# Mutating an antibody against a DUF2767 family protein

Target, a DUF2767 family protein from Enterobacterales: MQPKEEYQALYDDVCRVIGRAVVMLKESGQPITEQTLRLMLQIHNEQTKDLYLTKIYTTAKRVVG

Starting antibody Fv, numbered sequentially along each chain: VH: QVQLVQSGAEVKKPGSSVKVSCKASGGSFNSYFLSWVRQAPGQGLEWMGWIIPGYGFTNYAQKFQGRVIITADESSNTAYMELNSLKSEDTAVYYCAKRGYDDDDDDDDDDYYESYIWGQGTMVTVSS VL: DIVLTQTPLSLPVSLGDQASISCRSSQSILDLFGETNLHWYLQKPGQSPKLLIYKVSNRASGVPDRFSGSGSGTDFTLKISRVEAEDLGVYFCSQESFSEILTFGAGTKLELK

Predicted starting complex, target first:
């Protein structure tokens, strides 16, 4: 995968995990805010030891706040 | 290695409530999803809801919405499931289950996050 | 809501037989990253479920190689190449949604003829 294509795949996955975090916050009756999004992304990051997913969640946390 | 230890069996009358506990030993579960699942005698498994214990976020199956309350006490590493307005059809074994990995220092190669760790189950019998 | 349909519900066997158990989902169960979180458990009488196979085809630690999982899309299969006495019990397939909602098949009882 060329560097340009790798960047697009990373960006797409960052958007996917942010979307999931929003859905889970809504399903749990929580407000959707910068703080609650960062917390949910942190919780998800703690559920994995996969280095790529860790990079995705870490990047997503920076993007939202 | 984390273990989930549940409270003992209970016999309840219709219309009452039951509160089952699930204590984590050998690790913390404050950031993990902890689910409650029940199994009526001779039947399959039925998801009731989850909690993220450290944050108190919950999600309940629609069937149990309004009757189930899932809580956690992070200081004692214990989660609770309370089921109200009991009926005979609530007779079941109640399990807690959590995402399988923990923050222990022992092994980074574990596949804990691929599966759930289950408590031993708590039999709740509802009879008149 | 996703429904997992297991067949058969009862599977009588003799020791040494091959056994095959099917799990069909009502819709595709791919997660956000294209992985299939379809798992198989064995529950022996009086015990909690024990993981056998995770993510369709991966054997959990300590599970003998006579157990194998396969499938894609909506159709999944657990196979036991030679049934032993310790394999008797109820087998469940399971899946979790991206929001951690758990769904289980009704179970397949593997029992002696």
């Amino acid at each position: 995968m060329q560097p340009k294509e790798e960047y697009q795949a990373l960006y797409d996955d960052v958007c996917r995990v942010i979307g999931r975090a929003v859905v889970m916050l809504k399903e749990s009756g929580q407000p959707i805010t910068e703080q609650t999004l960062r917390l949910m992304l942190q919780i998800h990051n703690e559920q994995t030891k996969d280095l790529y997913l860790t990079k995705i969640y870490t990047t997503a946390k920076r993007v939202v706040g | 290695q984390v273990q989930l230890v549940q409270s003992g069996a209970e016999v309840k009358k219709p219309g009452s409530s039951v509160k089952v506990s699930c204590k984590a030993s050998g690790g913390s579960f404050n950031s993990y999803f902890l689910s409650w699942v029940r199994q009526a005698p001779g039947q399959g498994l039925e998801w009731m809801g989850w909690i993220i214990p450290g944050y108190g976020f919950t999600n309940y199956a629609q069937k149990f919405q309004g009757r189930v309350i899932i809580t956690a006490d992070e200081s004692s590493n214990t989660a609770y499931m309370e089921l109200n307005s009991l009926k005979s059809e609530d007779t079941a074994v109640y399990y807690c289950a959590k995402r399988g990995y923990d923050d222990d220092d022992d092994d980074d190669d574990d596949d804990y996050y691929e599966s759930y760790i289950w408590g031993q189950g708590t039999m709740v019998t509802v009879s008149s | 809501d996703i429904v997992l349909t297991q067949t058969p519900l009862s599977l009588p066997v003799s020791l040494g037989d091959q056994a095959s158990i099917s799990c069909r989902s009502s819709q595709s169960i791919l997660d956000l990253f294209g992985e299939t979180n379809l798992h198989w458990y064995l529950q022996k009488p009086g015990q909690s479920p024990k993981l056998l196979i995770y993510k369709v085809s991966n054997r959990a630690s300590g599970v003998p190689d006579r157990f194998s999982g396969s499938g894609s899309g909506t159709d999944f299969t657990l196979k036991i190449s030679r049934v032993e006495a310790e394999d008797l019990g109820v087998y469940f397939c399971s899946q979790e949604s991206f929001s951690e909602i758990l769904t289980f098949g009704a179970g397949t009882k593997l029992e002696l003829k």

All structures and effects on binding here are computed predictions, not measurements.

## Variant 1

Q: Heavy-chain R99 and Y113, in CDR-H3, make no steady contact with the target. What does R99->S + Y113->F do?

A: Predicted binding is about the same, so the starting design stays. Neither new residue engages the target, which probably explains the indifference.

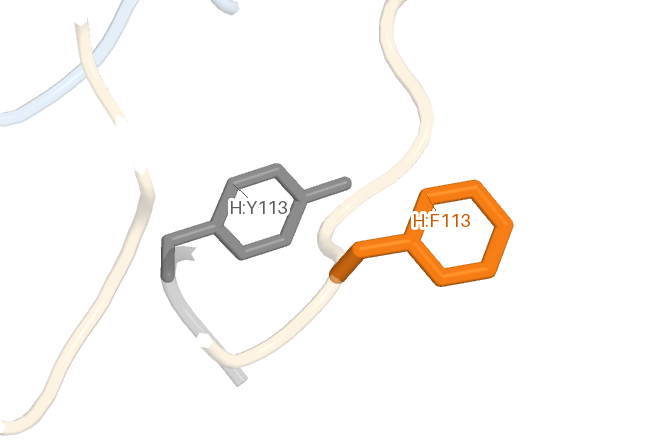
Heavy-chain Y113->F with the old binder overlaid on the new pose, the old side chain gray and the new orange; target residues, blue in close-ups, are too distant to appear. Throughout, dashed lines are the polar contacts of just the one model drawn; the discussion ignores those that don't recur across predictions.

## Variant 2

Q: Heavy-chain Y55, in CDR-H2, rests against target L39 and I43. How does Y55->V fare?

A: It is predicted to boost binding and becomes the best design so far. Valine keeps both contacts, while heavy-chain Y32 gains target Q47 and heavy-chain F57 gains target L25. A compact hydrophobic group seems sufficient for this helical patch and may let its neighbours settle closer.

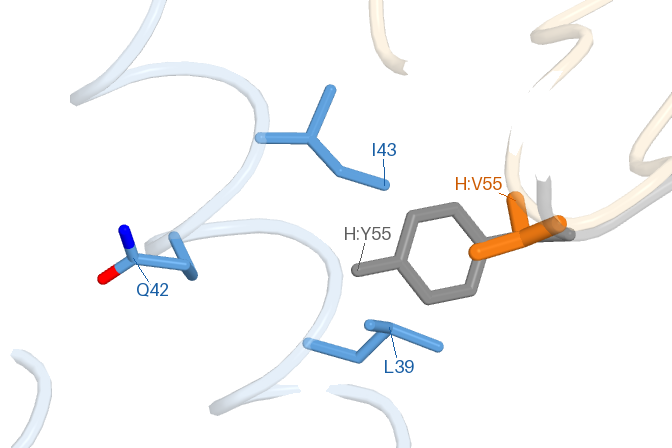
Heavy-chain Y55->V with target L39, Q42 and I43.

## Variant 3

Q: Heavy-chain Y32 touches target Q47 and hydrogen-bonds to the target's E46 backbone; light-chain L32 lies against target R16 and R20. What follows from heavy-chain Y32->R + light-chain L32->Y?

A: The variant is less likely to bind, by the model, and is dropped. The arginine keeps the hydrogen bond but loses Q47. The tyrosine keeps leucine's partners and bonds to the target's R20 backbone, but light-chain F33 loses target V17. Lost packing may outweigh the added bond, and either mutation could be responsible.

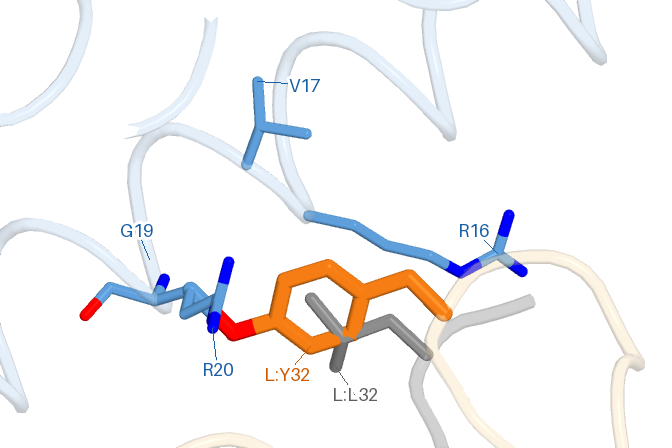
Light-chain L32->Y with target R16, V17, G19 and R20.

## Variant 4

Q: In CDR-L1, light-chain L32 meets target R16 and R20, and light-chain F33 covers target D13, V17 and L53. What about L32->I + F33->W?

A: The model sees little difference, and the pair is not kept. Isoleucine adds target V17 and tryptophan retains phenylalanine's partners, but heavy-chain F33 loses target H44. Gains and losses may cancel.

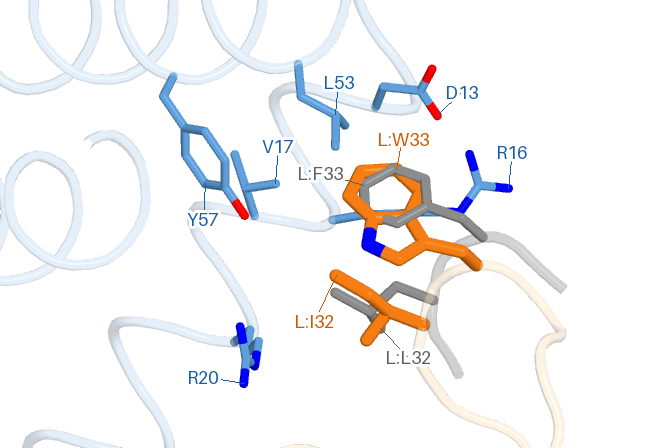
Light-chain L32->I + F33->W with target D13, R16, V17, R20, L53 and Y57.

## Variant 5

Q: Heavy-chain D107, in the acidic stretch of CDR-H3, has no lasting target contact. Does D107->S matter?

A: Predicted binding hardly moves, so aspartate stays. Serine also makes no steady contact, though heavy-chain Y113 now reaches target K49. This particular charge appears dispensable.

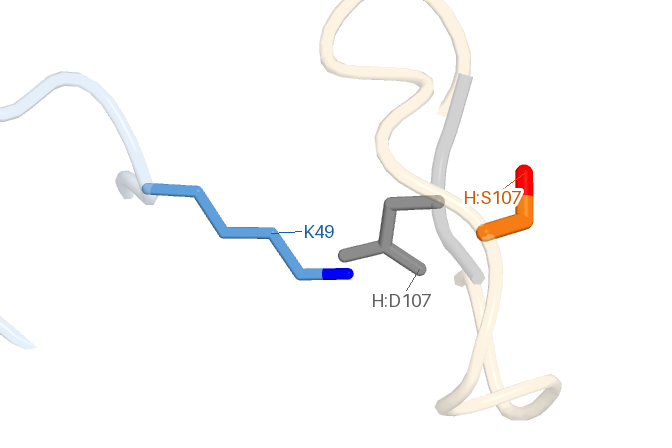
Heavy-chain D107->S with target K49.

## Variant 6

Q: Heavy-chain D102 has no steady partner, while light-chain E100 forms a salt bridge with target R20. What comes of heavy-chain D102->N + light-chain E100->D?

A: The modelled effect is neutral, and neither is adopted. The asparagine remains unengaged, and heavy-chain S31 gains packing against target E46. The shorter acid still bridges to R20, suggesting that charge matters more than length here.

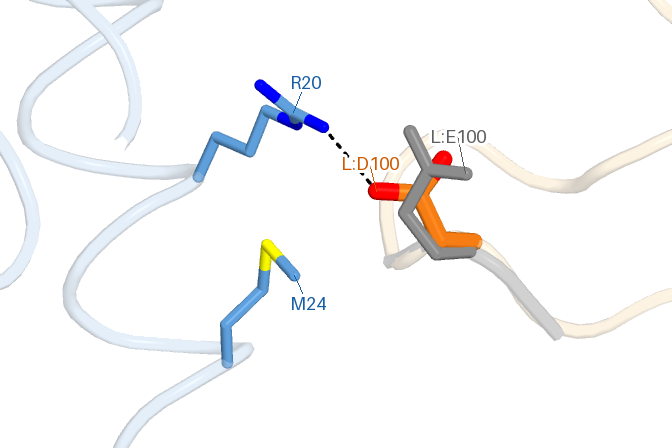
Light-chain E100->D with target R20 and M24.

## Variant 7

Q: Light-chain F33 sits on target D13, V17 and L53. What happens with F33->H?

A: Histidine is predicted to diminish binding, so phenylalanine stays. The new ring touches target Y52 and L53 but gives up D13 and V17, and light-chain L32 loses target R20. A smaller, more polar ring probably covers this partly hydrophobic patch less well than phenylalanine or tryptophan.

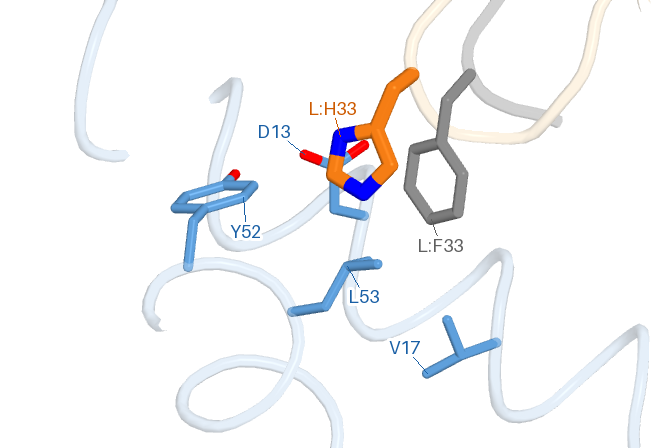
Light-chain F33->H with target D13, V17, Y52 and L53.

## Variant 8

Q: Heavy-chain S31 hydrogen-bonds to target E46 and, through its backbone, to target Q47; heavy-chain I52 contacts target M40 and I43. How does S31->T + I52->T turn out?

A: This variant is more likely to bind, by the model, and is the new best design so far. Of those contacts, heavy-chain T31 keeps only E46 and T52 only I43, and light-chain S99 loses target M24. However, heavy-chain F33, F57 and Y113 gain target I43, T36 and Q47, respectively. The aromatic rings may be seating better, though neither threonine can be credited alone.

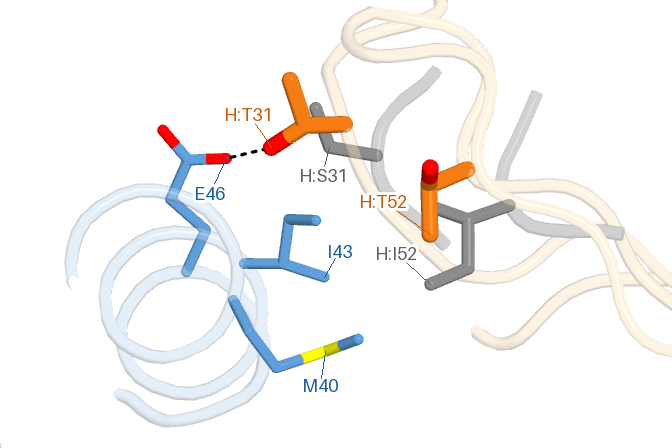
Heavy-chain S31->T + I52->T with target M40, I43 and E46.

## Variant 9

Q: Light-chain L32 leans on target R16 and R20, and the backbone of light-chain F98, in CDR-L3, hydrogen-bonds to that same R20. What does L32->I + F98->D bring?

A: The pair is predicted to boost binding and is carried forward. Isoleucine adds target V17 and a bond from its own backbone to R16. Aspartate keeps the backbone bond and lies against R20, while heavy-chain Y101 gains target K49. An acid plausibly suits this arginine-rich surface, although it forms no modelled salt bridge and the two contributions cannot be separated.

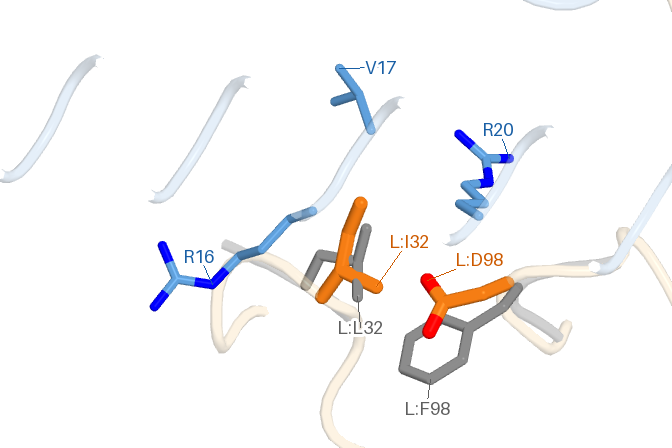
Light-chain L32->I + F98->D with target R16, V17 and R20.

## Variant 10

Q: Light-chain I32 now touches target R16, V17 and R20, with a backbone bond to R16. What is the effect of I32->Y?

A: It is predicted to diminish binding sharply, so isoleucine stays. Tyrosine holds both arginines and the bond but loses V17. As variant 3 also hints, a bulky ring seems to fit this helix face less well than an aliphatic side chain.

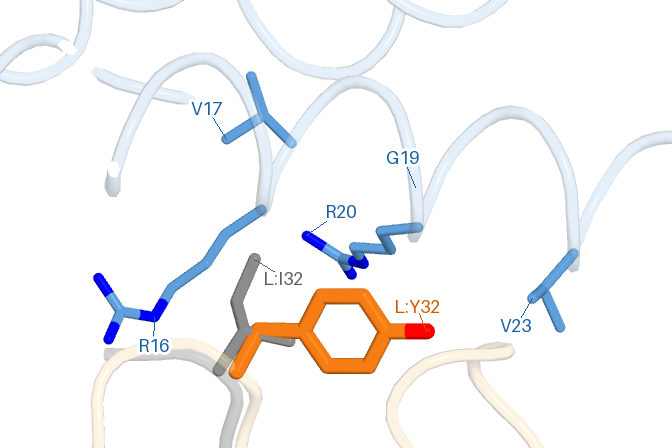
Light-chain I32->Y with target R16, V17, G19, R20 and V23.

## Variant 11

Q: Light-chain I29 and S97 have no steady hold on the target. What does I29->L + S97->D change?

A: Predicted binding stays level, and the pair is set aside. Neither new residue engages the target. Light-chain D98 and E100 lose their hydrogen bond and salt bridge to target R20, while heavy-chain D103 gains a salt bridge to target K49, perhaps compensating.

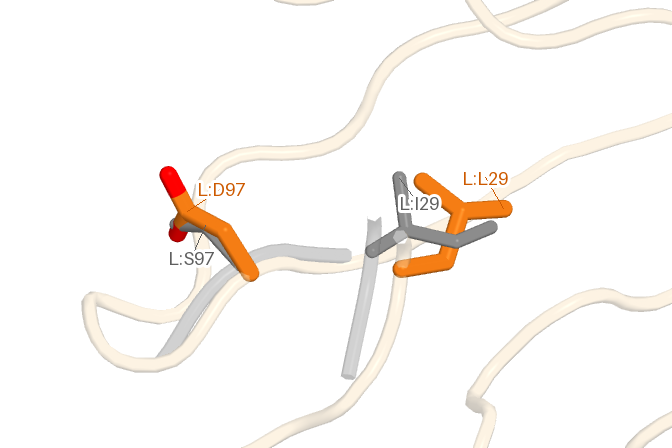
Light-chain I29->L + S97->D, with no target residue near enough to draw.

## Variant 12

Q: Neither heavy-chain Y113 nor light-chain I29 steadily touches the target in the best design so far. How does Y113->W + I29->L fare?

A: By the model, it is far less likely to bind, and it is discarded. Both positions remain unengaged, but the pose shifts: heavy-chain V55 loses target L39, and light-chain I32 and F33 lose target V17 and D13, respectively. The mutations may act indirectly by reshaping the loops.

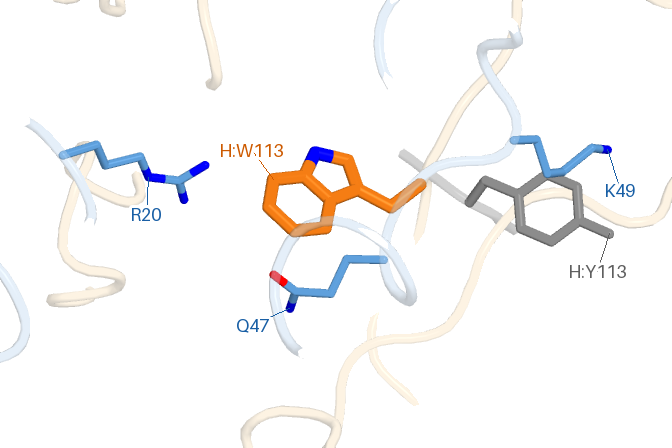
Heavy-chain Y113->W with target R20, Q47 and K49.

## Variant 13

Q: Heavy-chain Y113 and light-chain S97 both lack stable target contacts. What about Y113->W + S97->D?

A: Predicted binding is essentially unchanged, and neither is kept. Tryptophan grazes target Q47 and K49, and aspartate finds no partner. Heavy-chain F57 gains target I43, while heavy-chain T31 loses packing against target E46. Since Y113->W and I29->L are each tolerated alongside S97->D, variant 12's decline seems to depend on the combination.

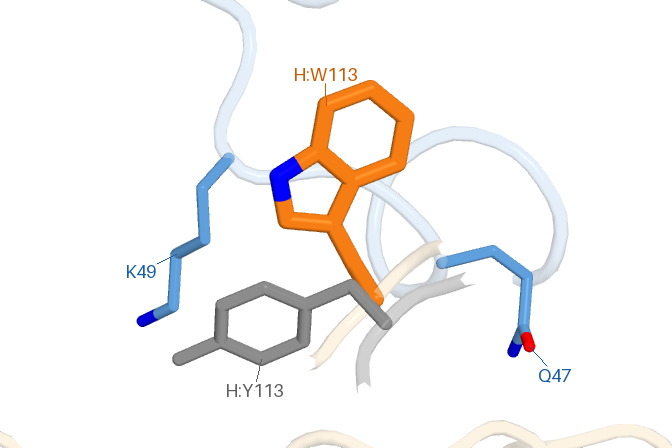
Heavy-chain Y113->W with target Q47 and K49.

## Variant 14

Q: What does light-chain S97->D do alone, replacing a serine with no steady target partner?

A: It leaves predicted binding much as it was, so serine stays. The aspartate makes no lasting contact either, suggesting that added negative charge offers little without a partner.

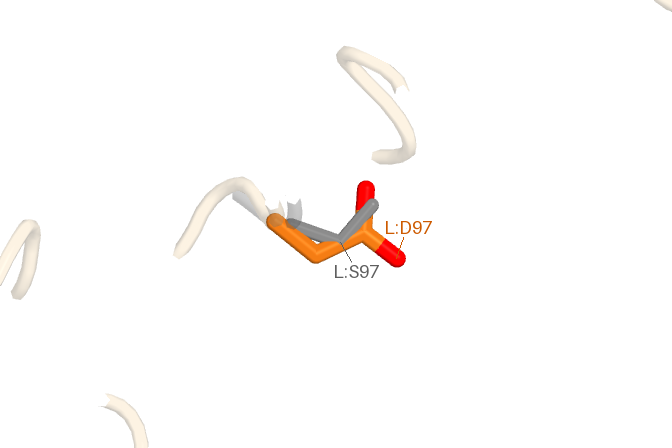
Light-chain S97->D, with no target residue within drawing range.

## Variant 15

Q: Light-chain E35, in CDR-L1, has no regular target contact. What follows from E35->D?

A: The model registers no real change, and glutamate stays. The shorter acid is equally unengaged, so its length probably matters little.

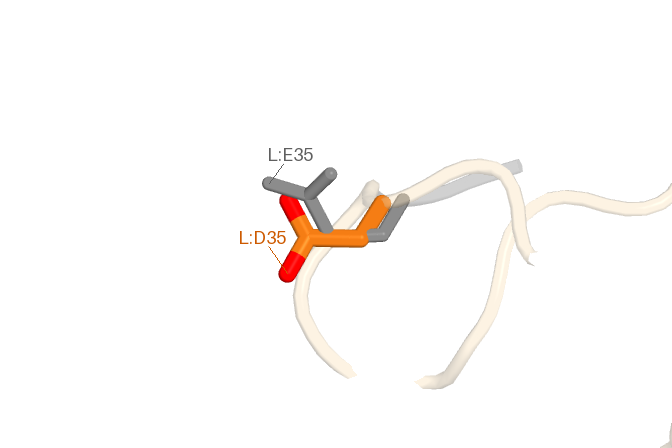
Light-chain E35->D, with no target residue close enough to show.

## Variant 16

Q: Heavy-chain F57 nestles among target L25, Q30, T36, L39 and M40; light-chain D98 lies against target R20 and bonds to it through the backbone. What comes of F57->E + D98->Q?

A: The pair is predicted to diminish binding greatly and is dropped. The model cannot place the antibody reliably, so new contacts are unknown. Putting a charge into a largely hydrophobic pocket is a plausible cause, but removing the acid beside R20 may also contribute.

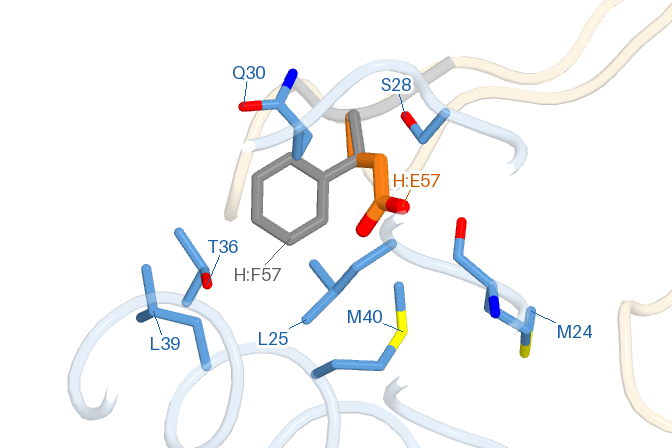
Heavy-chain F57->E overlaid on the earlier design's pose, with target M24, L25, S28, Q30, T36, L39 and M40.

## Variant 17

Q: Heavy-chain T58 bonds through its backbone to target S28. Heavy-chain Y101 touches target Q47 and K49 and hydrogen-bonds to the target backbone at Q47 and T48. What does T58->N + Y101->N do?

A: Predicted binding holds steady, and the pair is not adopted. Heavy-chain N58 keeps the backbone bond, which needs no particular side chain. Heavy-chain N101 only brushes target E46 and Q47, so tyrosine's contacts may contribute less than they appear to.

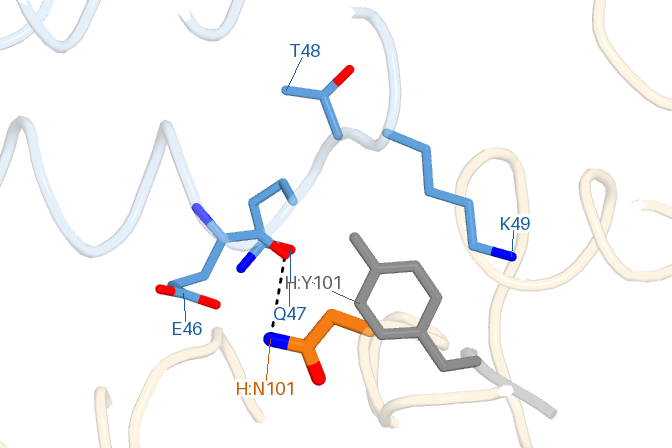
Heavy-chain Y101->N with target E46, Q47, T48 and K49.

## What the predictions favor

The best design overall is variant 9, carrying heavy-chain S31->T + I52->T + Y55->V and light-chain L32->I + F98->D. It has a confidently modelled interface and is predicted to be far more likely to bind than the start.

Final sequence: VH: QVQLVQSGAEVKKPGSSVKVSCKASGGSFNTYFLSWVRQAPGQGLEWMGWITPGVGFTNYAQKFQGRVIITADESSNTAYMELNSLKSEDTAVYYCAKRGYDDDDDDDDDDYYESYIWGQGTMVTVSS VL: DIVLTQTPLSLPVSLGDQASISCRSSQSILDIFGETNLHWYLQKPGQSPKLLIYKVSNRASGVPDRFSGSGSGTDFTLKISRVEAEDLGVYFCSQESDSEILTFGAGTKLELK

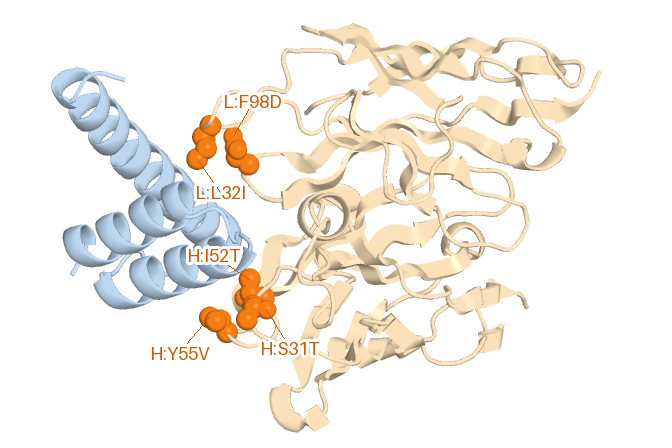
The final complex, with the target pale blue, the binder pale orange and side chains that differ from the start as orange spheres.

On the heavy-chain side, the predictions favor nonpolar cover for the target's helices: F57 among target L25, T36, L39 and M40, F33 and W50 over target M24, and compact V55 against target L39 and I43. Threonines at heavy-chain 31 and 52, beside target E46 and I43, are favored as a pair.

On the light-chain side, they favor a branched aliphatic residue at 32 against target R16, V17 and R20, and a large hydrophobic ring at 33 over target D13, V17 and L53. Target R20 is well matched by an acid of either length at light-chain 100, and possibly by aspartate at light-chain 98. Light-chain S99 supplies a hydrogen bond to target E27.

The predictions argue against tyrosine at light-chain 32, histidine at light-chain 33, and heavy-chain F57->E together with light-chain D98->Q. Mutations confined to positions without steady contacts bring no predicted gain, and heavy-chain Y113->W with light-chain I29->L can unsettle the whole pose.